Researcher: What surface of the target, a transposase, does this minibinder cover?

The target sequence is: MRKKGSLRRLVVDETTTYLWSVRHRHGQGRPCEEVVGLLRDGRRTRIVFRAGPGRAVEGGYQPGGYVSDEHGNGLNLNEPGSVRALVDEAAGRGLLPGPREQQVDGWALLPGAAARRAAAATPATPPGTPPGP

The starting binder is: SIREEIKLLKIELESNIKMYEKFRERAKAKGATKRTREHYRRMAENAYKNIEYLKELIKELEKELAQ

Backbone model:
């Protein structure tokens, strides 16, 4: 059974906005996968997390969108911050903007995206902090 | 085949058990921040959920194979 998600907006900056969705997919007896779909300017990128050894994808009747690897990296793909981290990591690798259609291995992006997600959760310098001399 | 699917699921199950044990231990680490411990607690919980799911799926497939 395939789960379909709604398209949502991810605003990266004043000129960069993606439409995004997350889909959980599985066939009978086949490994589950989570697919993050990104659309911008007619260009479609699918970031795929397929379950396998050391690569866990949350399963069951109501999958929550969680993916994790054996090294302790994990993301809840239903959270916009997780999707933003994946977008930033893919862009930093030169994968975005890509060809009109592309599929990207999510597990390759996961360590960097998880690090970006963790860094974003660290308290920022308070707004009143003056710039250096 | 059903037999091949069971093999792959058992490999995945073993992987999730190892991940559960690792993350459970990391969630108890006294030198880690509260945020880091909570992160690993959540990862362990997700691995545990997957273990239960995989056990049930394998059980159903083994029953079907035996028929």
């Amino acid at each position: 059974m395939r789960k379909k998600g709604s398209l949502r907006r991810l605003v990266v900056d004043e000129t960069t906005t993606y439409l995004w969705s997350v889909r959980h997919r599985h066939g009978q007896g086949r490994p589950c996968e989570e697919v993050v779909g990104l659309l911008r300017d007619g260009r479609r990128t699918r970031i795929v997390f397929r379950a396998g050894p050391g690569r866990a994808v949350e399963g069951g009747y109501q999958p929550g969108g969680y993916v994790s690897d054996e090294h302790g990296n994990g993301l809840n793909l239903n959270e916009p911050g997780s999707v933003r981290a994946l977008v930033d990591e893919a862009a930093g690798r030169g994968l975005l903007p890509g060809p009109r259609e592309q599929q990207v291995d999510g597990w390759a992006l996961l360590p960097g995206a998880a690090a970006r997600r963790a860094a974003a959760a660290t308290p920022a310098t308070p707004p009143g902090t003056p710039p250096g001399p | 085949s059903i037999r091949e699917e069971i093999k792959l699921l058992k490999i995945e199950l073993e992987s999730n058990i190892k991940m559960y044990e690792k993350f459970r231990e990391r969630a108890k680490a006294k030198g880690a921040t509260k945020r880091t411990r909570e992160h690993y607690r959540r990862m362990a919980e997700n691995a545990y959920k997957n273990i239960e799911y995989l056990k049930e799926l394998i059980k159903e497939l083994e029953k079907e194979l035996a028929q």

Modeller: It covers strands and glycine-rich loops with accessible backbone. Binder helix 1 runs past target Gly29, Gly54 and Glu70, while helix 2 meets target Glu58, Tyr66 and Gly72. All structures and outcomes here are computed predictions, plausible but never measured.

Researcher: Each step modifies the incumbent, the best design so far. What does R24E+R42E do to the start?

Modeller: It outperforms the start in silico and becomes the incumbent. Position 24 has no stable contact either way, and Glu42 gives up Arg42's packing against target Tyr66. The binder becomes more negative, but the contacts don't explain the gain.

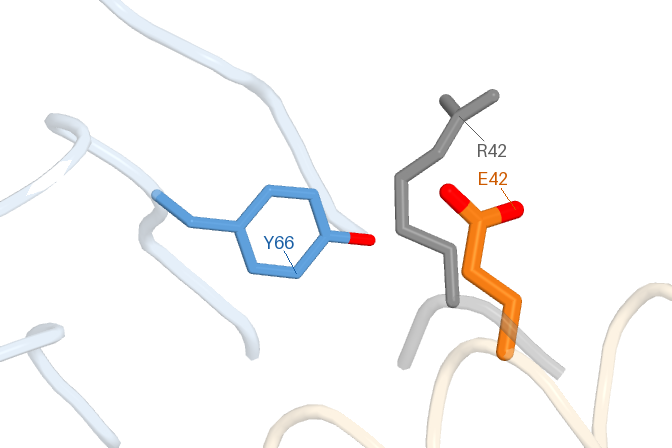
R42E beside target Tyr66, with the old side chain gray, the new one orange and the target blue. Here and below, any dashes link polar atoms that lie close in one sampled model; the description keeps to bonds found in a majority of the models.

Researcher: What about E5R+L8N+M19W+K49Q?

Modeller: It is predicted to weaken binding greatly and is dropped. Binder Met19 lies against target Gly54, Ala56, Asp69 and Glu70, and binder Lys49 pairs with target Glu58. The variant has no reliable placement. Tryptophan may be too bulky, though any of these replacements could contribute.

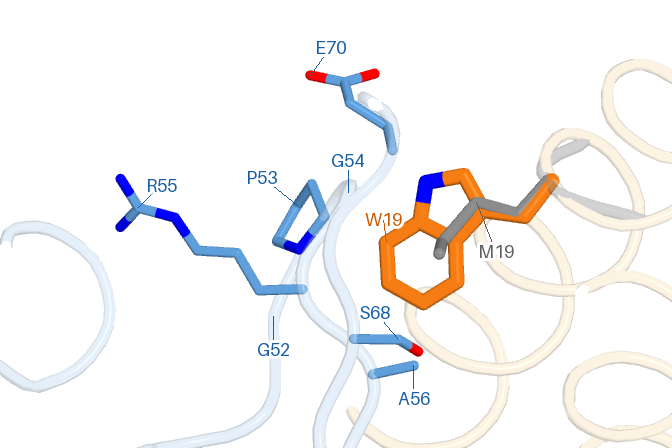
M19W laid onto the earlier pose, near target Gly54, Ala56 and Glu70.

Researcher: And E5N+M19S?

Modeller: This is a far poorer predicted binder, also without a dependable pose. Small, polar serine probably cannot cover methionine's patch, although replacing Glu5, which rests on target Gly29, clouds the comparison.

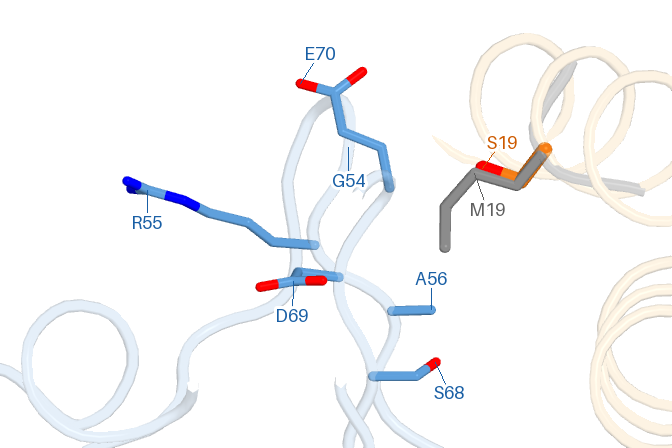
M19S overlaid on the earlier pose, with target Gly54, Ala56 and Glu70.

Researcher: How does K18R fare?

Modeller: It is expected to help and is carried forward. Neither lysine nor arginine at this helix 1 position steadily touches the target, so the reason is unclear.

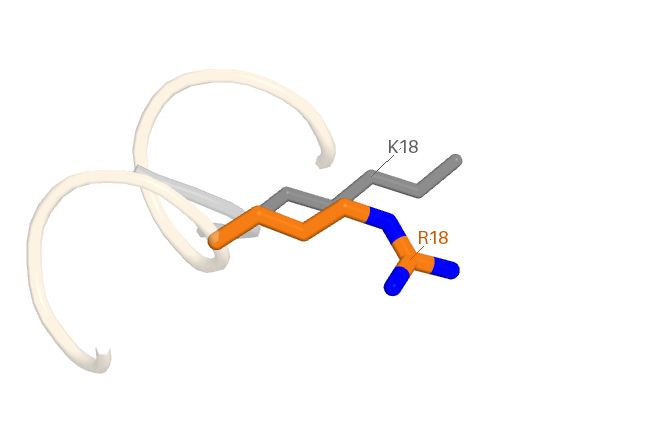
K18R, with no target residue near enough to draw.

Researcher: What happens with S15K+E42Q?

Modeller: The pair is computed to be strongly unfavorable, leaving the placement uncertain. Binder Ser15 sits against target Pro53 and hydrogen-bonds to the backbone of target Gly54, whereas binder Glu42 only grazes target Tyr66. A long lysine plausibly fits badly so close to backbone.

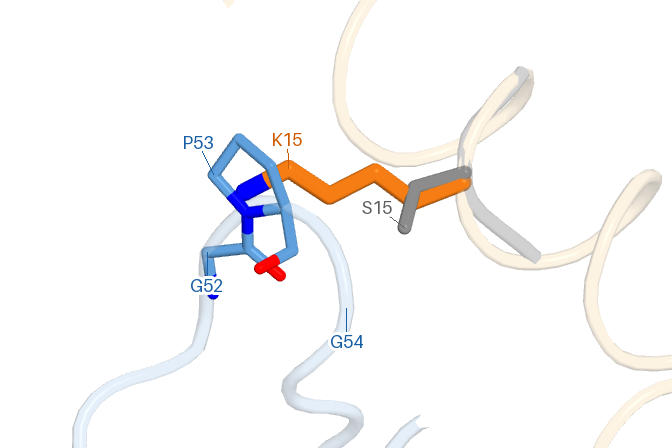
S15K superimposed on the earlier pose, by target Pro53 and Gly54.

Researcher: And the step E5D+N46H?

Modeller: It underperforms in silico, so the incumbent stays. Glu5 rests against target Gln28 and Gly29, but the shorter Asp5 scarcely reaches the latter. His46 preserves asparagine's contact with target Tyr66. Reduced loop contact may be the cost in this setting.

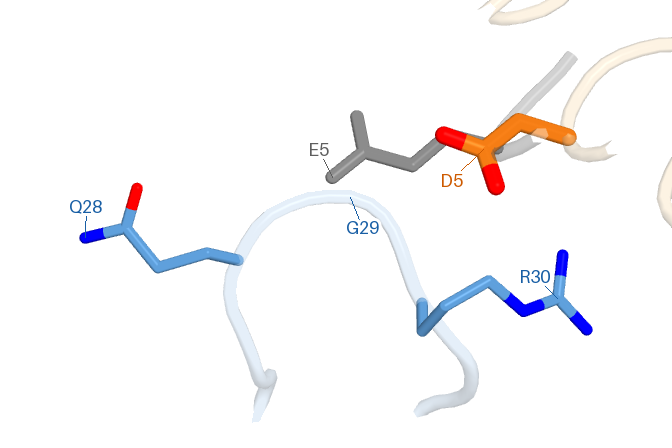
E5D beside target Gln28, Gly29 and Arg30.

Researcher: What of M19L+K22N+F23D+E56I?

Modeller: That combination is expected to hurt badly, and no trustworthy pose emerges. In the incumbent, Lys22 hydrogen-bonds to target Glu70's backbone and Phe23 covers target Glu70 and Gly72. An aspartate near that acidic loop could be repelled, but its effect isn't isolated.

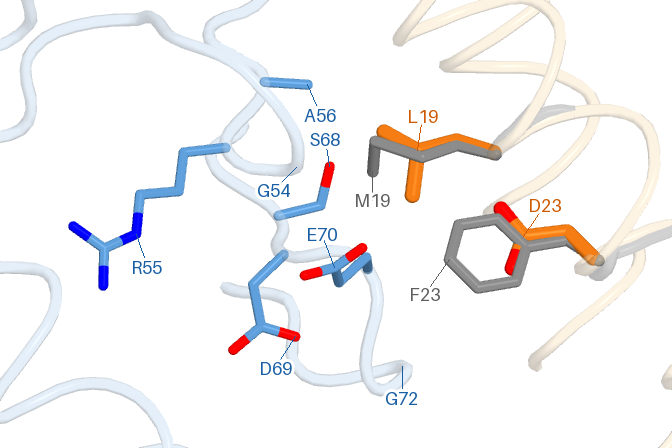
M19L+F23D laid onto the earlier pose, near target Ala56, Glu70 and Gly72.

Researcher: How about L8H+N46H+Y53H+L54H?

Modeller: This is a better predicted binder and the new incumbent. Where Leu8 brushed target Gly29, His8 hydrogen-bonds to its backbone and leans on target Arg30 and Pro31. His46 adds a hydrogen bond to target Glu58, His53 moves from target Gly59 and Gly60 to Tyr61, and His54 makes no lasting contact. Histidine can both pack and hydrogen-bond, which may suit these loops, though the credit belongs to the set.

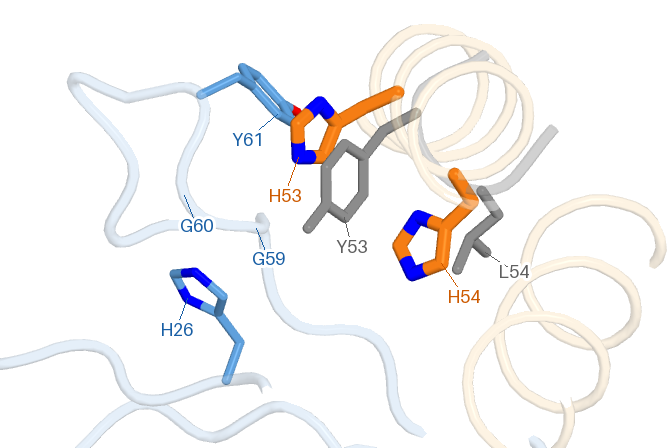
Y53H+L54H with target His26, Gly59, Gly60 and Tyr61.

Researcher: What does E12D+K49L do?

Modeller: It is predicted to weaken binding and is set aside. Glu12 hydrogen-bonds to target Cys32's backbone and touches target Ala51. Asp12, a carbon shorter, loses that bond, which apparently outweighs Leu49's closer contact with target Tyr61.

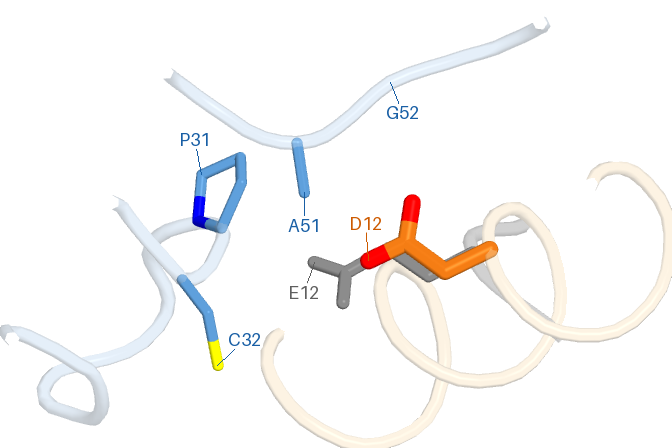
E12D near target Cys32, Ala51 and Gly52.

Researcher: And M19L+H46W+K49R+H53K?

Modeller: The variant underperforms the incumbent in silico. Trp46 packs more broadly but forfeits histidine's hydrogen bond to target Glu58, which forms a salt bridge with binder Lys53. Leu19 lacks methionine's contacts with target Ser68 and Asp69. The whole binder shifts, making blame hard to assign.

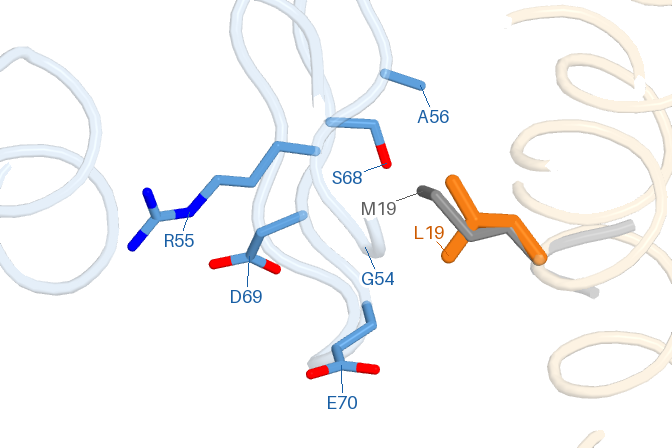
M19L among target Gly54, Ala56, Ser68 and Glu70.

Researcher: What comes of F23Y+N50M?

Modeller: A large loss in predicted binding, with no convincing pose. Tyrosine adds a hydroxyl to the ring lying on target Glu70 and Gly72, and methionine removes the amide that hydrogen-bonds to target Tyr61. Either could be responsible.

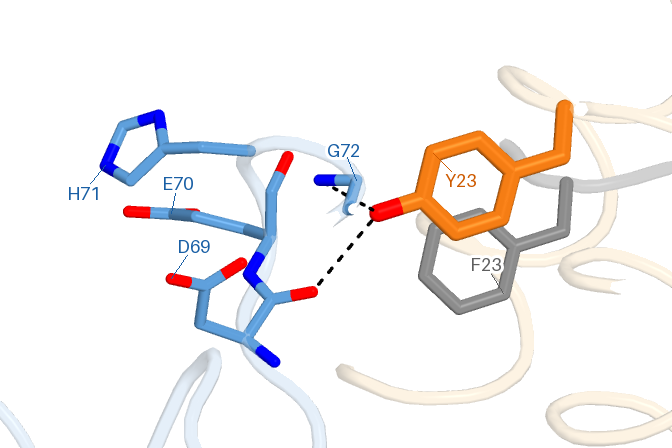
F23Y beside target Glu70, His71 and Gly72.

Researcher: How does N16Q+M43I compare?

Modeller: It is computed to be much less favorable. Gln16 settles closer against target Ala56, while Ile43 keeps target Gly72 and trades Gly74 for Ser68. Binder Lys22 exchanges its salt bridge to target Glu70 for a backbone hydrogen bond. These modest changes don't readily explain so large a drop.

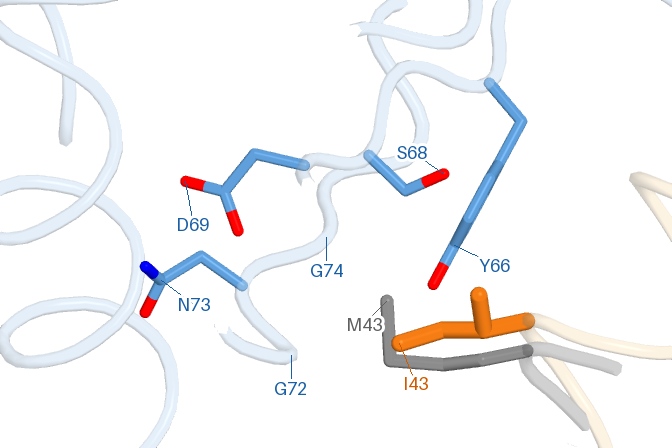
M43I with target Ser68, Gly72 and Gly74.

Researcher: And F23L alone?

Modeller: It is expected to hurt severely, and the binder can no longer be placed reliably. This step isolates Phe23. Leucine is also hydrophobic, so the flat ring's fit against target Glu70 and Gly72 is probably what matters.

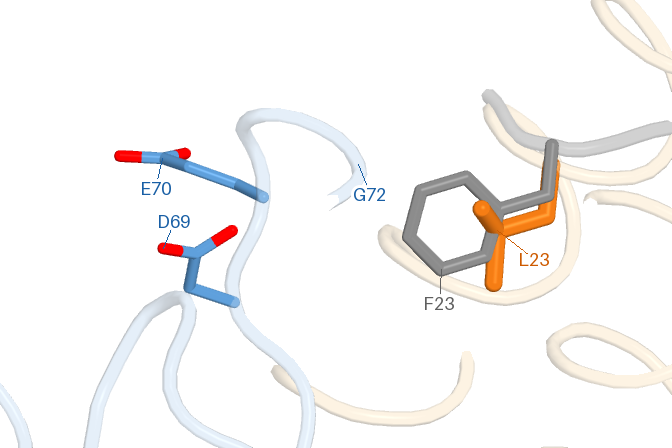
F23L next to target Asp69, Glu70 and Gly72.

Researcher: What about E5D+L9H?

Modeller: The pair is predicted to strengthen binding and is kept. Asp5 retains glutamate's contact with target Gly27 and adds a hydrogen bond to target Gly29's backbone. His9 grazes target Cys32, where leucine had no stable contact. Asp5 lacked that bond in E5D+N46H, so its value may depend on neighbors such as binder His8.

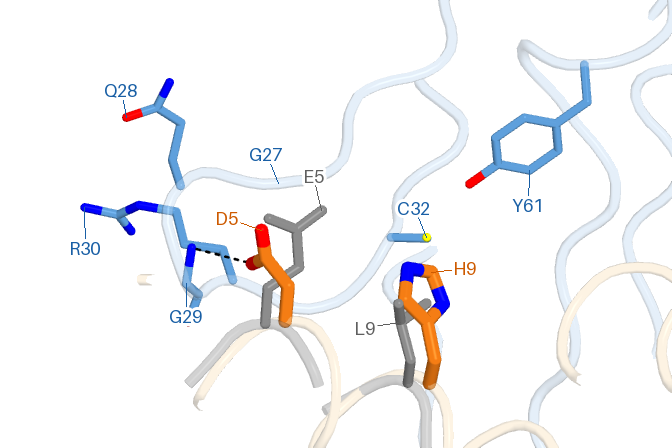
E5D+L9H near target Gly27, Gly29 and Cys32.

Researcher: And S15T+M19L+M43L+N50G?

Modeller: It outperforms the incumbent in silico and takes its place. Thr15 swaps serine's hydrogen bond to target Gly54 for packing on target Ala56. Leu19 holds most of methionine's patch, while binder Phe23 moves onto target Ser68. Leu43 keeps target Gly72 and trades Asn73 for Tyr66, and Gly50, like Asn50 in the preceding design, hardly meets the target. Better nonpolar fit is a possible cause. M19L also appeared in losing steps, so context seems to matter.

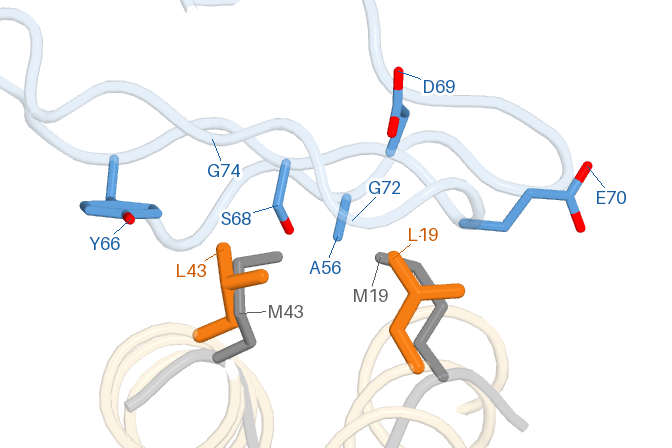
M19L+M43L with target Ala56, Tyr66, Glu70 and Gly72.

Researcher: What does E38K change?

Modeller: Predicted binding is about the same, so Glu38 stays. Neither side chain engages the target steadily from this helix 2 position, which may be why reversing the charge is tolerated.

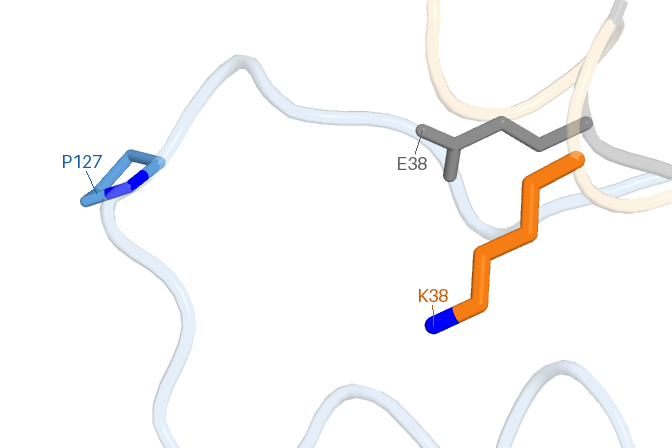
E38K with target Pro127.

Researcher: And D5N?

Modeller: It comes out level in silico, and Asp5 remains. Both residues touch target Gly27 and hydrogen-bond to the backbone of target Gln28 and Gly29, suggesting that size and polarity count more than charge here.

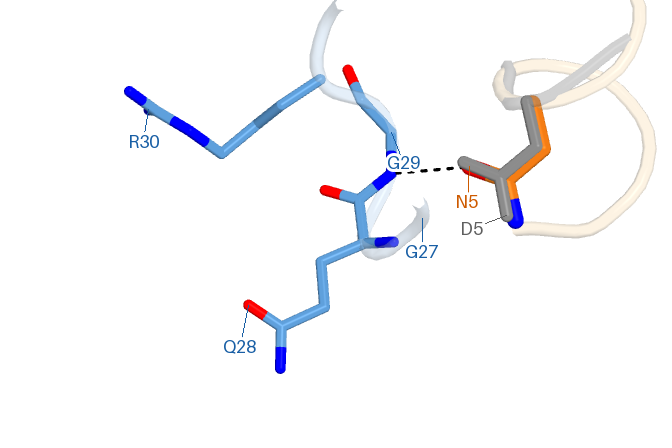
D5N beside target Gly27, Gln28 and Gly29.

Researcher: How does E12R+R35Y fare?

Modeller: It is a much poorer predicted binder. Arg12 abandons glutamate's hydrogen bond to target Cys32, reaching target Val57 and Glu58 instead, and binder Asp5 loses part of its hold on the loop. Tyr35 drops arginine's faint contact with target Ala118 and Ala121. Arg12's new salt bridge seemingly cannot repay the lost loop contacts.

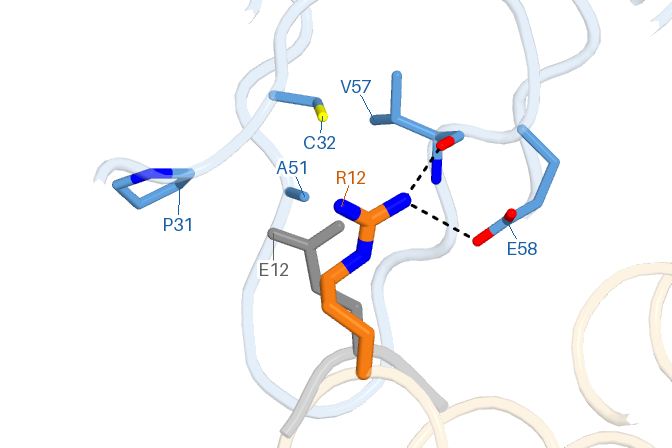
E12R among target Cys32, Ala51, Val57 and Glu58.

Researcher: Which design is best overall?

Modeller: The incumbent reached with S15T+M19L+M43L+N50G, which far outperforms the start in silico and has a confidently predicted interface. It also carries E5D, L8H, L9H, K18R, R24E, R42E, N46H, Y53H and L54H.

Its sequence is: SIREDIKHHKIELETNIRLYEKFEERAKAKGATKRTREHYRELAEHAYKGIEHHKELIKELEKELAQ

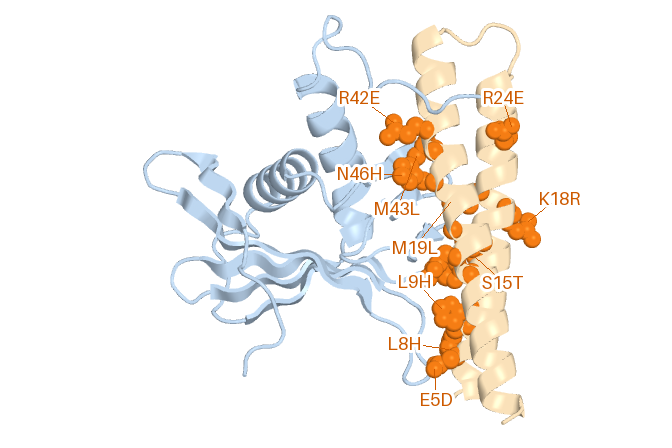
The final complex, with the target pale blue, the binder pale orange and side chains that differ from the start as orange spheres.

Researcher: So what does this target want from a binder?

Modeller: The predictions favor hydrogen bonds to exposed backbone around a compact nonpolar center. On binder helix 1, that means a short, polar Asp or Asn at 5, histidine at 8 and glutamate's reach at 12, all facing the target loop from Gly27 to Cys32. In the center they favor a small residue at 15, leucine or methionine at 19 and 43, and phenylalanine at 23, the contact best supported by a single replacement. Binder Lys22 and Arg26 hold target Glu70 by its side chain and backbone, respectively. On helix 2, His46 hydrogen-bonds to target Glu58, while His39, His53 and His54 reach the backbone of target Gly72, Gly60 and Val57.

The predictions disfavor replacing Phe23. Less certainly, because these replacements came in groups, they also disfavor aspartate or arginine at 12, lysine at 15, tryptophan or serine at 19, and isoleucine at 43.